Scientist: The target is a phage protein from Bacillus, possibly just one domain: MTRKEQFMELMKMTAIKGMTVFYFGVKMKDFPQEELIVNHVDNLDKKLEYIDKTYNDDMKHASGMVEITSFGHSLDMTTMPDDVIYEFDEEN

The starting binder is a nanobody, numbered sequentially rather than by an antibody scheme: QVQLVESGGGLVQAGASLRLSCAASGSISTGILSFMGWYRQAPGKQRELVAAIRLKNGATNYADSVKGRFTISRDRAKNMVYLQMNSLKPEDTAVYYCNFLNISSEYDIESWGQGTQVTVSS

Predicted starting complex, target first:
Amino acid sequence: MTRKEQFMELMKMTAIKGMTVFYFGVKMKDFPQEELIVNHVDNLDKKLEYIDKTYNDDMKHASGMVEITSFGHSLDMTTMPDDVIYEFDEEN
Amino acid sequence: QVQLVESGGGLVQAGASLRLSCAASGSISTGILSFMGWYRQAPGKQRELVAAIRLKNGATNYADSVKGRFTISRDRAKNMVYLQMNSLKPEDTAVYYCNFLNISSEYDIESWGQGTQVTVSS
Repeated sequence: MTRKEQFMELMKMTAIKGMTVFYFGVKMKDFPQEELIVNHVDNLDKKLEYIDKTYNDDMKHASGMVEITSFGHSLDMTTMPDDVIYEFDEEN
Repeated sequence: QVQLVESGGGLVQAGASLRLSCAASGSISTGILSFMGWYRQAPGKQRELVAAIRLKNGATNYADSVKGRFTISRDRAKNMVYLQMNSLKPEDTAVYYCNFLNISSEYDIESWGQGTQVTVSS
């Protein structure tokens, strides 16, 4: 299962599991800190459509400047993720 | 929103140089997750990255096929991004598009220009 498939499978379950927030960590080229992007579930379909079109199977952005490195979902949009943070399985 | 207008394309012979310009208007965020870049699309091919620049710190990325020949640069005061294209080859023939991307917590902002044709004859 590709990284993109792992990401998409989990994210599509956000609303079904009653979660109101989804999030993903990004790393930028030449920047050591992961930045967390947090979104309300109302934006899920639109955000996933955009990510599907603009990130490759390794979850690297077409610009070569950004990579999605972690992901998850949560009940509360106002706090950092406190439930589950997933990292990609490297089974290839 | 951000509007982008490309200029500087044309017909040149192999080995020539061109400089593409991209004028940006509207509200441009220069936060950590803001980028501008150039992409190109040749007939019958997918749009591909040419060069990108991170607005916060000026870090760049280039497609392997253009490294050493093309240079992306930015004039922050004029909201301009440039692509200097040297040693042009027929393989560089394409429509060149300017792109702006801001990745945000609410939604991604992405804008594309109309494109400018670059044709390199052998």

What is the site like?

Colleague: The target offers strands carrying Met28, Glu35, Ile37 and Val66, loops at Lys29 to Phe31 and His61 to Met65, and helical residues including Lys47, Tyr50 and Lys53. All structures and binding effects here are computed estimates that experiments would have to confirm.

Scientist: The first candidate changes the nanobody's phenylalanine 35 to lysine, asparagine 61 to lysine and aspartate 108 to asparagine, one in each CDR. What do those residues touch?

Colleague: That is unknown, since the starting design cannot be placed reliably. The candidate is expected to be a weaker binder. Its placement is also uncertain, so contacts offer no explanation.

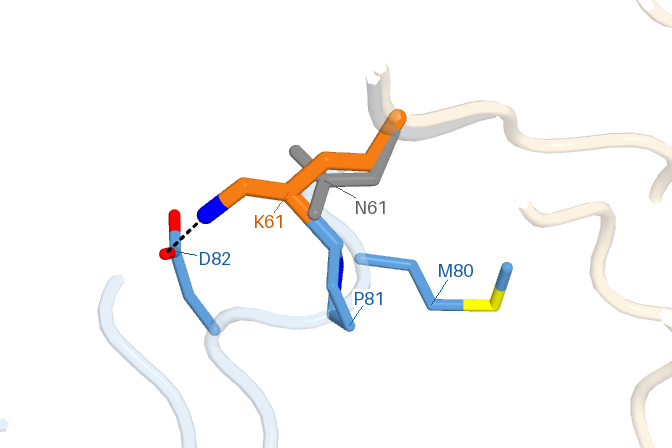
Asparagine 61 to lysine near target Met80, Pro81 and Asp82, with the old binder laid onto the new pose, old side chain gray, new orange and target residues blue. Each close-up shows one of several predicted models, with close polar atoms joined by dashes; only those that persist from model to model count as bonds in the text.

Scientist: What about leucine 33 to arginine in CDR1, with arginine 54 to serine in CDR2, again with no known contacts?

Colleague: This is expected to be a much stronger binder, and it becomes the baseline. Arg33 lies against the target's Met28 and Ile37 and forms a salt bridge with Glu35, while Ser54 grazes target Met65. Arginine plausibly suits this spot because its long stem covers hydrophobic residues while its tip pairs with an acid. Removing the bulky Arg54 may also contribute.

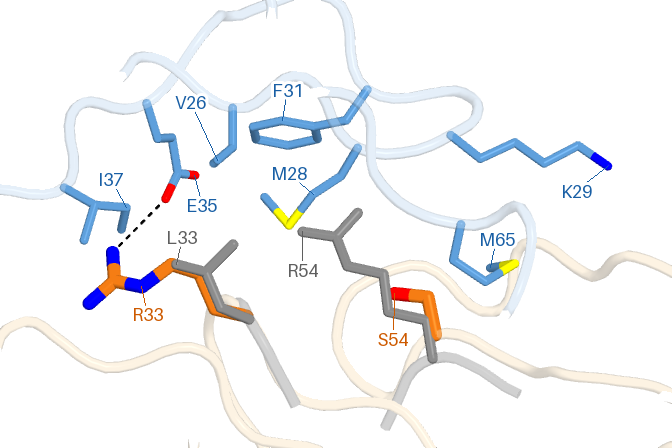
Leucine 33 to arginine and arginine 54 to serine, with target Met28, Glu35, Ile37 and Met65.

Scientist: And isoleucine 103 to valine with glutamate 106 to glycine, both in CDR3?

Colleague: Ile103 rests on the target's Ile37 and Val66, and Glu106 only brushes its Asn39, Asn43 and Lys47. We expect an equally strong binder, more or less, so the baseline stays. Valine keeps the same hydrophobic partners and glycine remains peripheral, suggesting that the trimmed atoms add little. Elsewhere, gains and losses around the target's Lys29 to Phe31 loop may cancel.

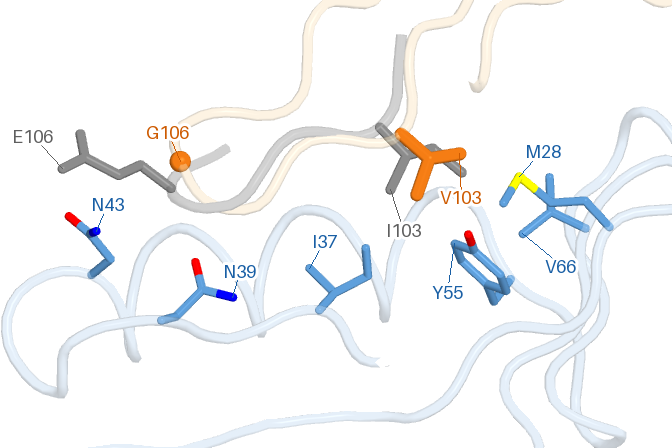
Isoleucine 103 to valine and glutamate 106 to glycine, with target Ile37, Asn39, Asn43 and Val66.

Scientist: Suppose we change phenylalanine 35 to aspartate and glutamate 106 to aspartate?

Colleague: Phe35 sits against the target's Met28, Met65 and Val66, while Glu106 has just those glancing contacts. A weaker binder is expected. Asp35 retains only Met65, and Asp106 has no lasting partner. Replacing a ring with a small charged group on a hydrophobic patch is the likelier cost.

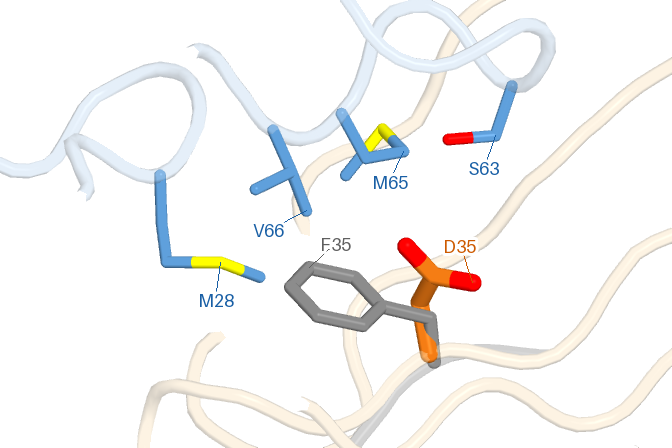
Phenylalanine 35 to aspartate, with target Met28, Ser63, Met65 and Val66.

Scientist: How about threonine 60 to isoleucine in CDR2, plus aspartate 108 to leucine?

Colleague: Thr60's backbone hydrogen-bonds to target Lys29. Asp108 forms a salt bridge with target Lys47 and leans on Tyr50. The candidate is expected to be a far weaker binder, and it no longer docks convincingly. Leucine cannot make the salt bridge, and isoleucine might disturb the CDR2 backbone, but neither effect is isolated.

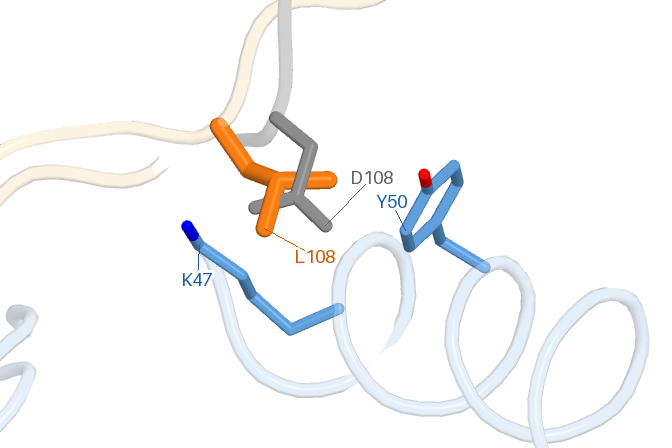
Aspartate 108 to leucine, with target Lys47 and Tyr50.

Scientist: What happens with alanine 59 to tryptophan and serine 105 to asparagine?

Colleague: Ala59 nestles against the target's Lys29 and Asp30, and Ser105's backbone hydrogen-bonds to target Asn39. Together the mutations are expected to give a much weaker binder. No dependable pose remains. Tryptophan may be too large for alanine's place, though the change at 105 could also matter.

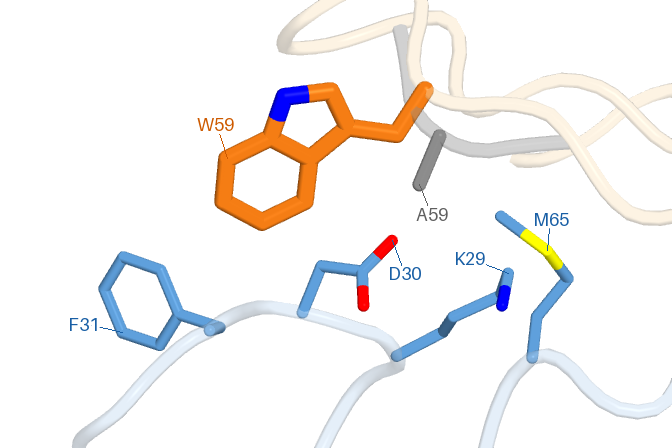
Alanine 59 to tryptophan, with target Lys29, Asp30, Phe31 and Met65.

Scientist: Take leucine 101 to methionine, tyrosine 107 to histidine and glutamate 110 to valine, all in CDR3.

Colleague: Leu101 contacts the target's His61, Tyr107 skims its Asn39 and Lys47, and Glu110 hydrogen-bonds to its Tyr50. This one is expected to be a weaker binder. Met101 keeps His61 and His107 grazes Tyr50, but Val110 has no steady partner. Losing that hydrogen bond may contribute, as may looser packing by the nanobody's Arg33, Ala59 and Ile103.

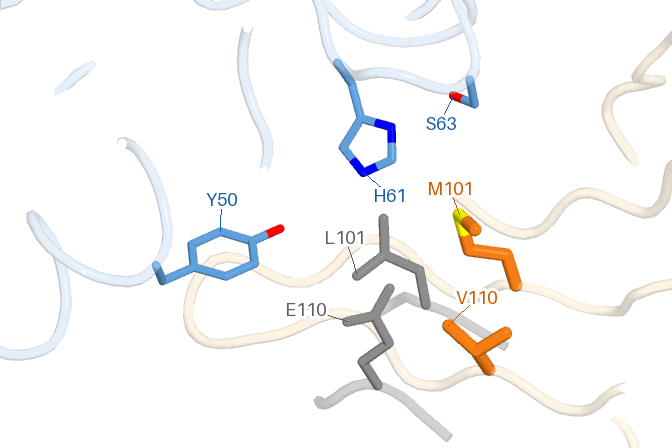
Leucine 101 to methionine and glutamate 110 to valine, with target Tyr50, His61 and Ser63.

Scientist: And threonine 60 to isoleucine with leucine 101 to lysine and aspartate 108 to tyrosine?

Colleague: The old residues meet the target's Lys29, His61, and Lys47 and Tyr50, respectively. The prediction is a far weaker binder, with no trustworthy placement. Swapping an acid for a ring and adding a positive charge could be unfavorable beside the target's lysine-bearing helix. Ile60 is also a suspect again.

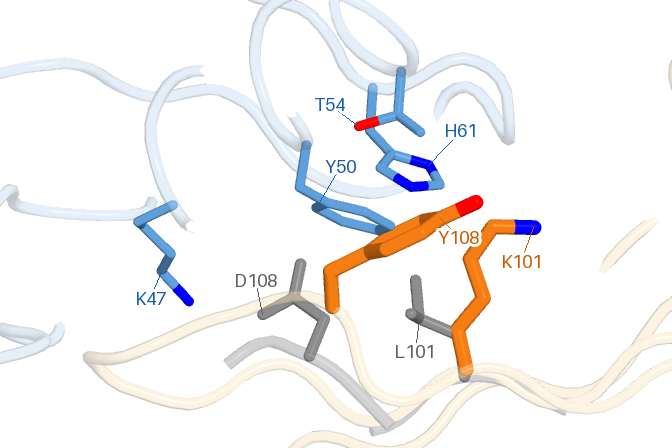
Aspartate 108 to tyrosine and leucine 101 to lysine, laid onto the earlier design's pose, with target Lys47, Tyr50, Thr54 and His61.

Scientist: What of isoleucine 32 to asparagine, arginine 33 to tyrosine and aspartate 108 to leucine?

Colleague: Ile32 has no steady partner, while Arg33 and Asp108 form salt bridges with the target's Glu35 and Lys47. The result is expected to be a weaker binder. Asn32 grazes target Met28. Tyr33 covers target Met28, Glu35 and Ile37 and hydrogen-bonds to Glu35, and Leu108 keeps target Tyr50. The lost charge pairs probably explain the decline. Since a pose survives with Leu108 here, suspicion grows on Ile60 in the earlier candidates.

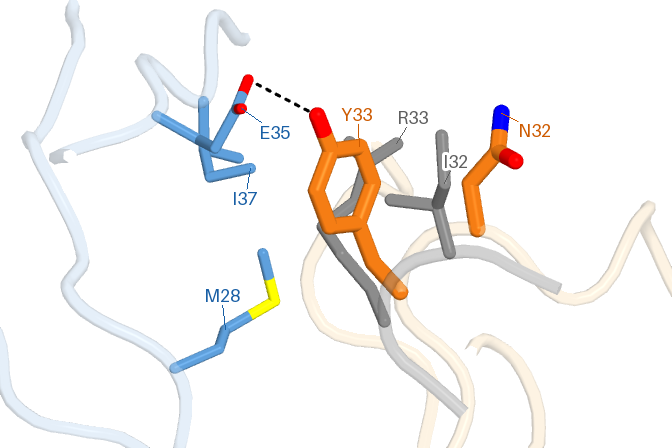
Arginine 33 to tyrosine and isoleucine 32 to asparagine, with target Met28, Glu35 and Ile37.

Scientist: Now consider lysine 56 to glycine in CDR2, with glutamate 106 to glycine.

Colleague: Lys56 lies against target Phe31, and Glu106 brushes target Asn39, Asn43 and Lys47. This candidate is expected to be a stronger binder and takes over as the baseline. Gly56 has no stable contact and Gly106 keeps the same light ones, but the nanobody's Ile32 now reaches target Met28 and Phe31. Removing the lysine may make room for it, although neither glycine is tested alone.

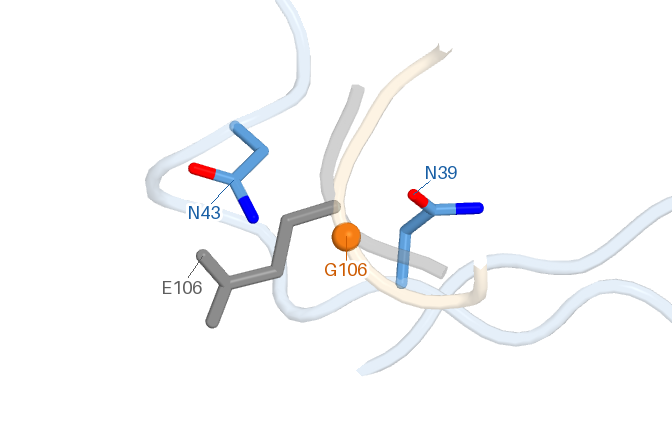
Glutamate 106 to glycine, with target Asn39 and Asn43.

Scientist: How do serine 54 to threonine and serine 105 to tyrosine fare?

Colleague: Both serines make only faint contact, Ser54 with target Met65 and Ser105 with target Ile37, Val38 and Asn39. A much weaker binder is expected. Thr54 presses on Met65 and Tyr105 on Val38 and Asn39, yet the nanobody's Asn57 and Ala59 lose their hold on the target's Lys29 and Asp30 loop. The extra bulk may shift CDR2 away, costing more than the new packing gains.

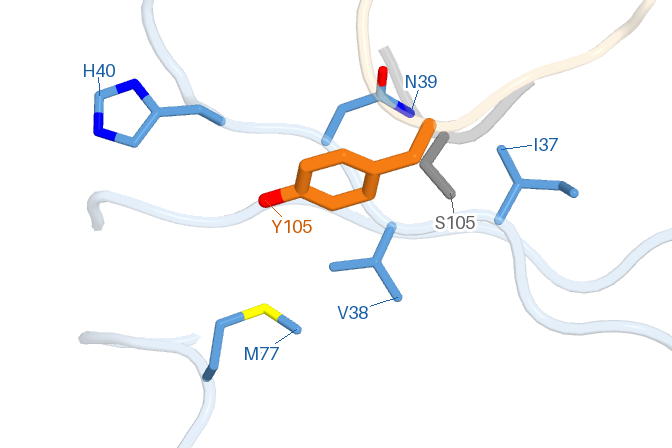
Serine 105 to tyrosine, with target Ile37, Val38, Asn39 and His40.

Scientist: What about leucine 101 to glutamate, isoleucine 103 to valine and isoleucine 109 to threonine?

Colleague: Leu101 touches target His61, Ile103 touches target Ile37 and Val66, and Ile109 has no regular partner. The combination is expected to be a stronger binder, so all three mutations join the baseline. Glu101 hydrogen-bonds to target Tyr50 and His61, Val103 sits on target Met28 and Val66, and Thr109 stays unengaged. The nanobody's Phe35 also gains target His61 and Ser63, though Thr60 loses its backbone bond. Glutamate plausibly helps by pairing with polar groups that leucine cannot satisfy, but the credit is shared.

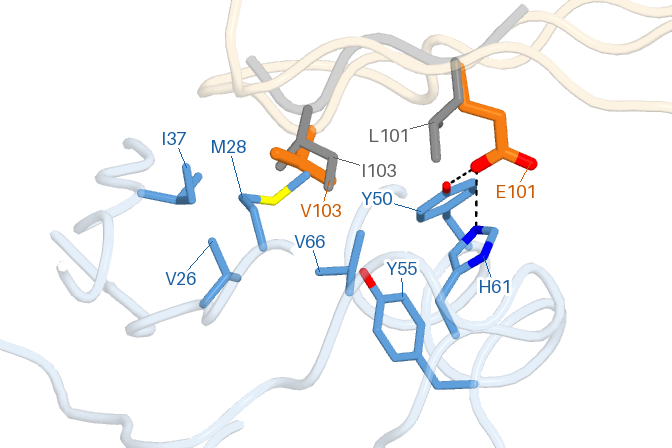
Isoleucine 103 to valine and leucine 101 to glutamate, with target Met28, Ile37, Tyr50, His61 and Val66.

Scientist: And isoleucine 32 to leucine with alanine 52 to phenylalanine in CDR2?

Colleague: Ile32 now fits against the target's Met28, Phe31 and Glu35, and Ala52 against its Met65. That pair is expected to make a far weaker binder. Leu32 keeps only Phe31, while Phe52 meets target His61 and Ser63 instead. The nanobody's Arg33, Asn57 and Asn61 also lose contacts, suggesting that the ring or leucine's different branching upsets the fit.

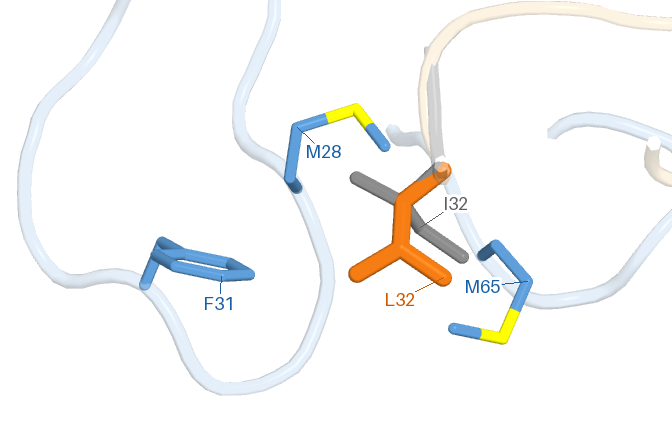
Isoleucine 32 to leucine, with the old binder laid onto the new pose, beside target Met28, Phe31 and Met65.

Scientist: Suppose we take glycine 106 to threonine and glutamate 110 to aspartate?

Colleague: Gly106's backbone hydrogen-bonds to target Lys47. Glu110 rests on target Tyr50 and forms a salt bridge with Lys53. We expect neither a stronger nor a weaker binder, and keep the baseline. Thr106 and Asp110 merely graze Lys47 and Tyr50, respectively, and neighboring CDR3 hydrogen bonds disappear. The contacts do not explain why this costs so little.

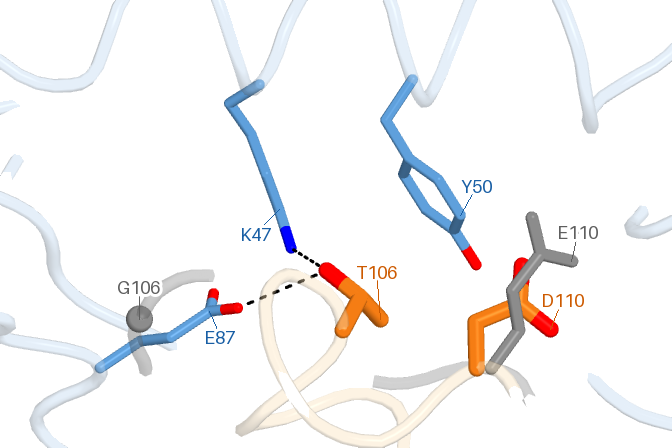
Glycine 106 to threonine and glutamate 110 to aspartate, with the old binder laid onto the new pose, near target Lys47, Tyr50 and Glu87.

Scientist: How about glycine 31 to aspartate in CDR1 and tyrosine 107 to asparagine?

Colleague: Gly31 makes no lasting contact, and Tyr107 lies on the target's Asn43 and Lys46. This is expected to be about as strong a binder, leaving the baseline unchanged. Asp31 remains unengaged and Asn107 touches the same residues lightly, so the ring seems dispensable.

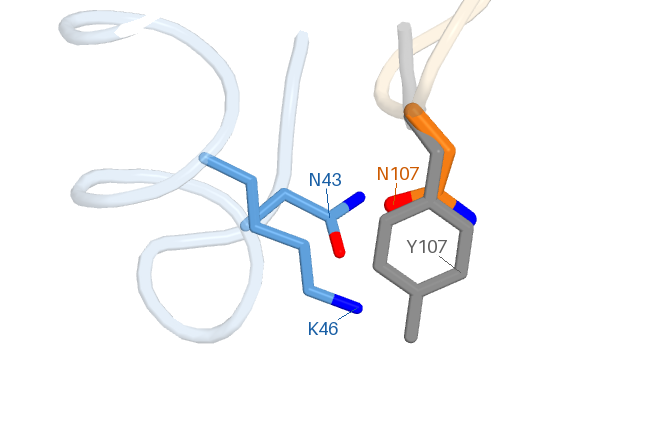
Tyrosine 107 to asparagine, with target Asn43 and Lys46.

Scientist: What follows from isoleucine 32 to tyrosine, serine 104 to leucine and tyrosine 107 to aspartate?

Colleague: Ile32 contacts target Met28, Phe31 and Glu35, Ser104's backbone bonds to target Lys47, and Tyr107 contacts target Asn43 and Lys46. The expectation is a much weaker binder. Tyr32 gains a hydrogen bond to Glu35 but loses Met28, Leu104 trades Lys47 for target Ile37, and Asp107 only skims Lys46. The nanobody's Arg33, Asn57 and Ser105 all lose bonds to the target's backbone, so the larger residues may be displacing the loops.

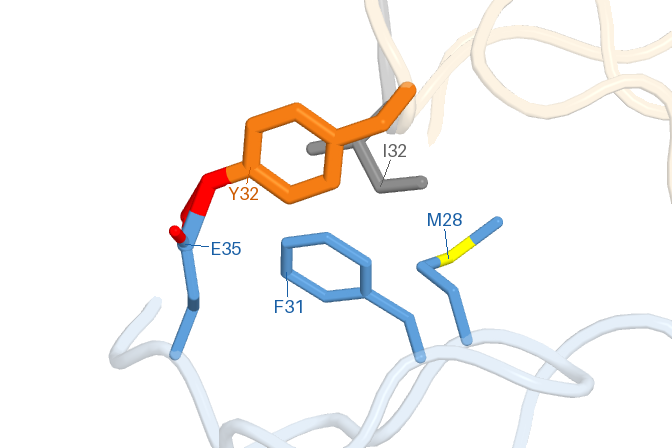
Isoleucine 32 to tyrosine, with target Met28, Phe31 and Glu35.

Scientist: And phenylalanine 35 to threonine, alanine 52 to leucine and tyrosine 107 to tryptophan?

Colleague: Phe35 spans the target's Met28, His61, Ser63, Met65 and Val66. Ala52 touches target Met65, and Tyr107 target Asn43 and Lys46. This is expected to be a far weaker binder, and its placement becomes uncertain. Losing the central ring and crowding position 52 are plausible causes, though tryptophan cannot be excluded.

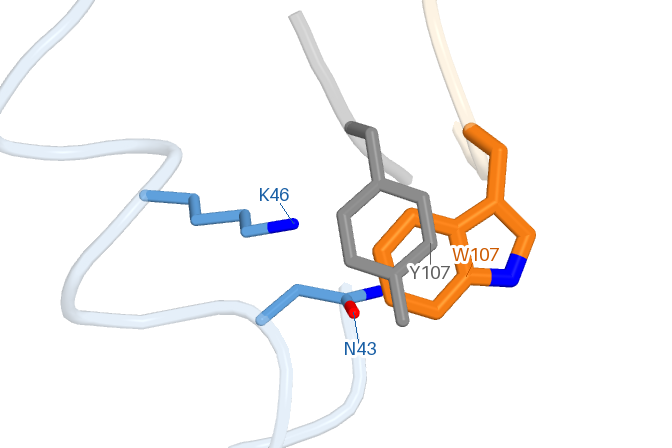
Tyrosine 107 to tryptophan, laid onto the earlier design's pose, with target Asn43 and Lys46.

Scientist: Which design comes out best overall?

Colleague: The baseline carrying Arg33, Ser54, Gly56, Glu101, Val103, Gly106 and Thr109. It has a confidently modelled interface and is expected to be a much stronger binder than the start: QVQLVESGGGLVQAGASLRLSCAASGSISTGIRSFMGWYRQAPGKQRELVAAISLGNGATNYADSVKGRFTISRDRAKNMVYLQMNSLKPEDTAVYYCNFENVSSGYDTESWGQGTQVTVSS

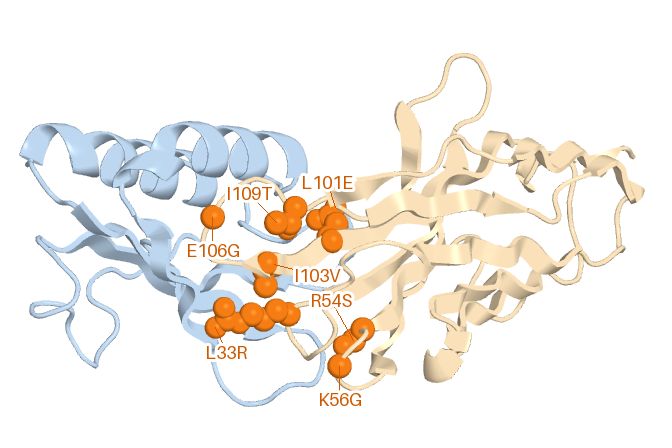
The final complex, target pale blue and binder pale orange, with side chains that differ from the start as orange spheres.

Scientist: So what does this target want from a binder?

Colleague: The predictions favor hydrophobic cover for the target's Met28, Phe31, Met65 and Val66, supplied by the nanobody's Ile32, Phe35 and a valine or isoleucine at 103. Around that, they favor Arg33 pairing with target Glu35, Glu101 bonding to target Tyr50 and His61, and acids at 108 and 110 near the target's lysine-bearing helix. The nanobody's Asn57, Asn61 and Ser105 add hydrogen bonds to the target's backbone.

They also favor small residues at nanobody positions 52, 54, 56, 59, 104 and 105, while 31, 106 and 107 appear more tolerant. They argue against removing the ring at 35, placing isoleucine at 60, or adding bulk that displaces backbone hydrogen bonds. Every candidate combines mutations, so each single-position preference remains an inference.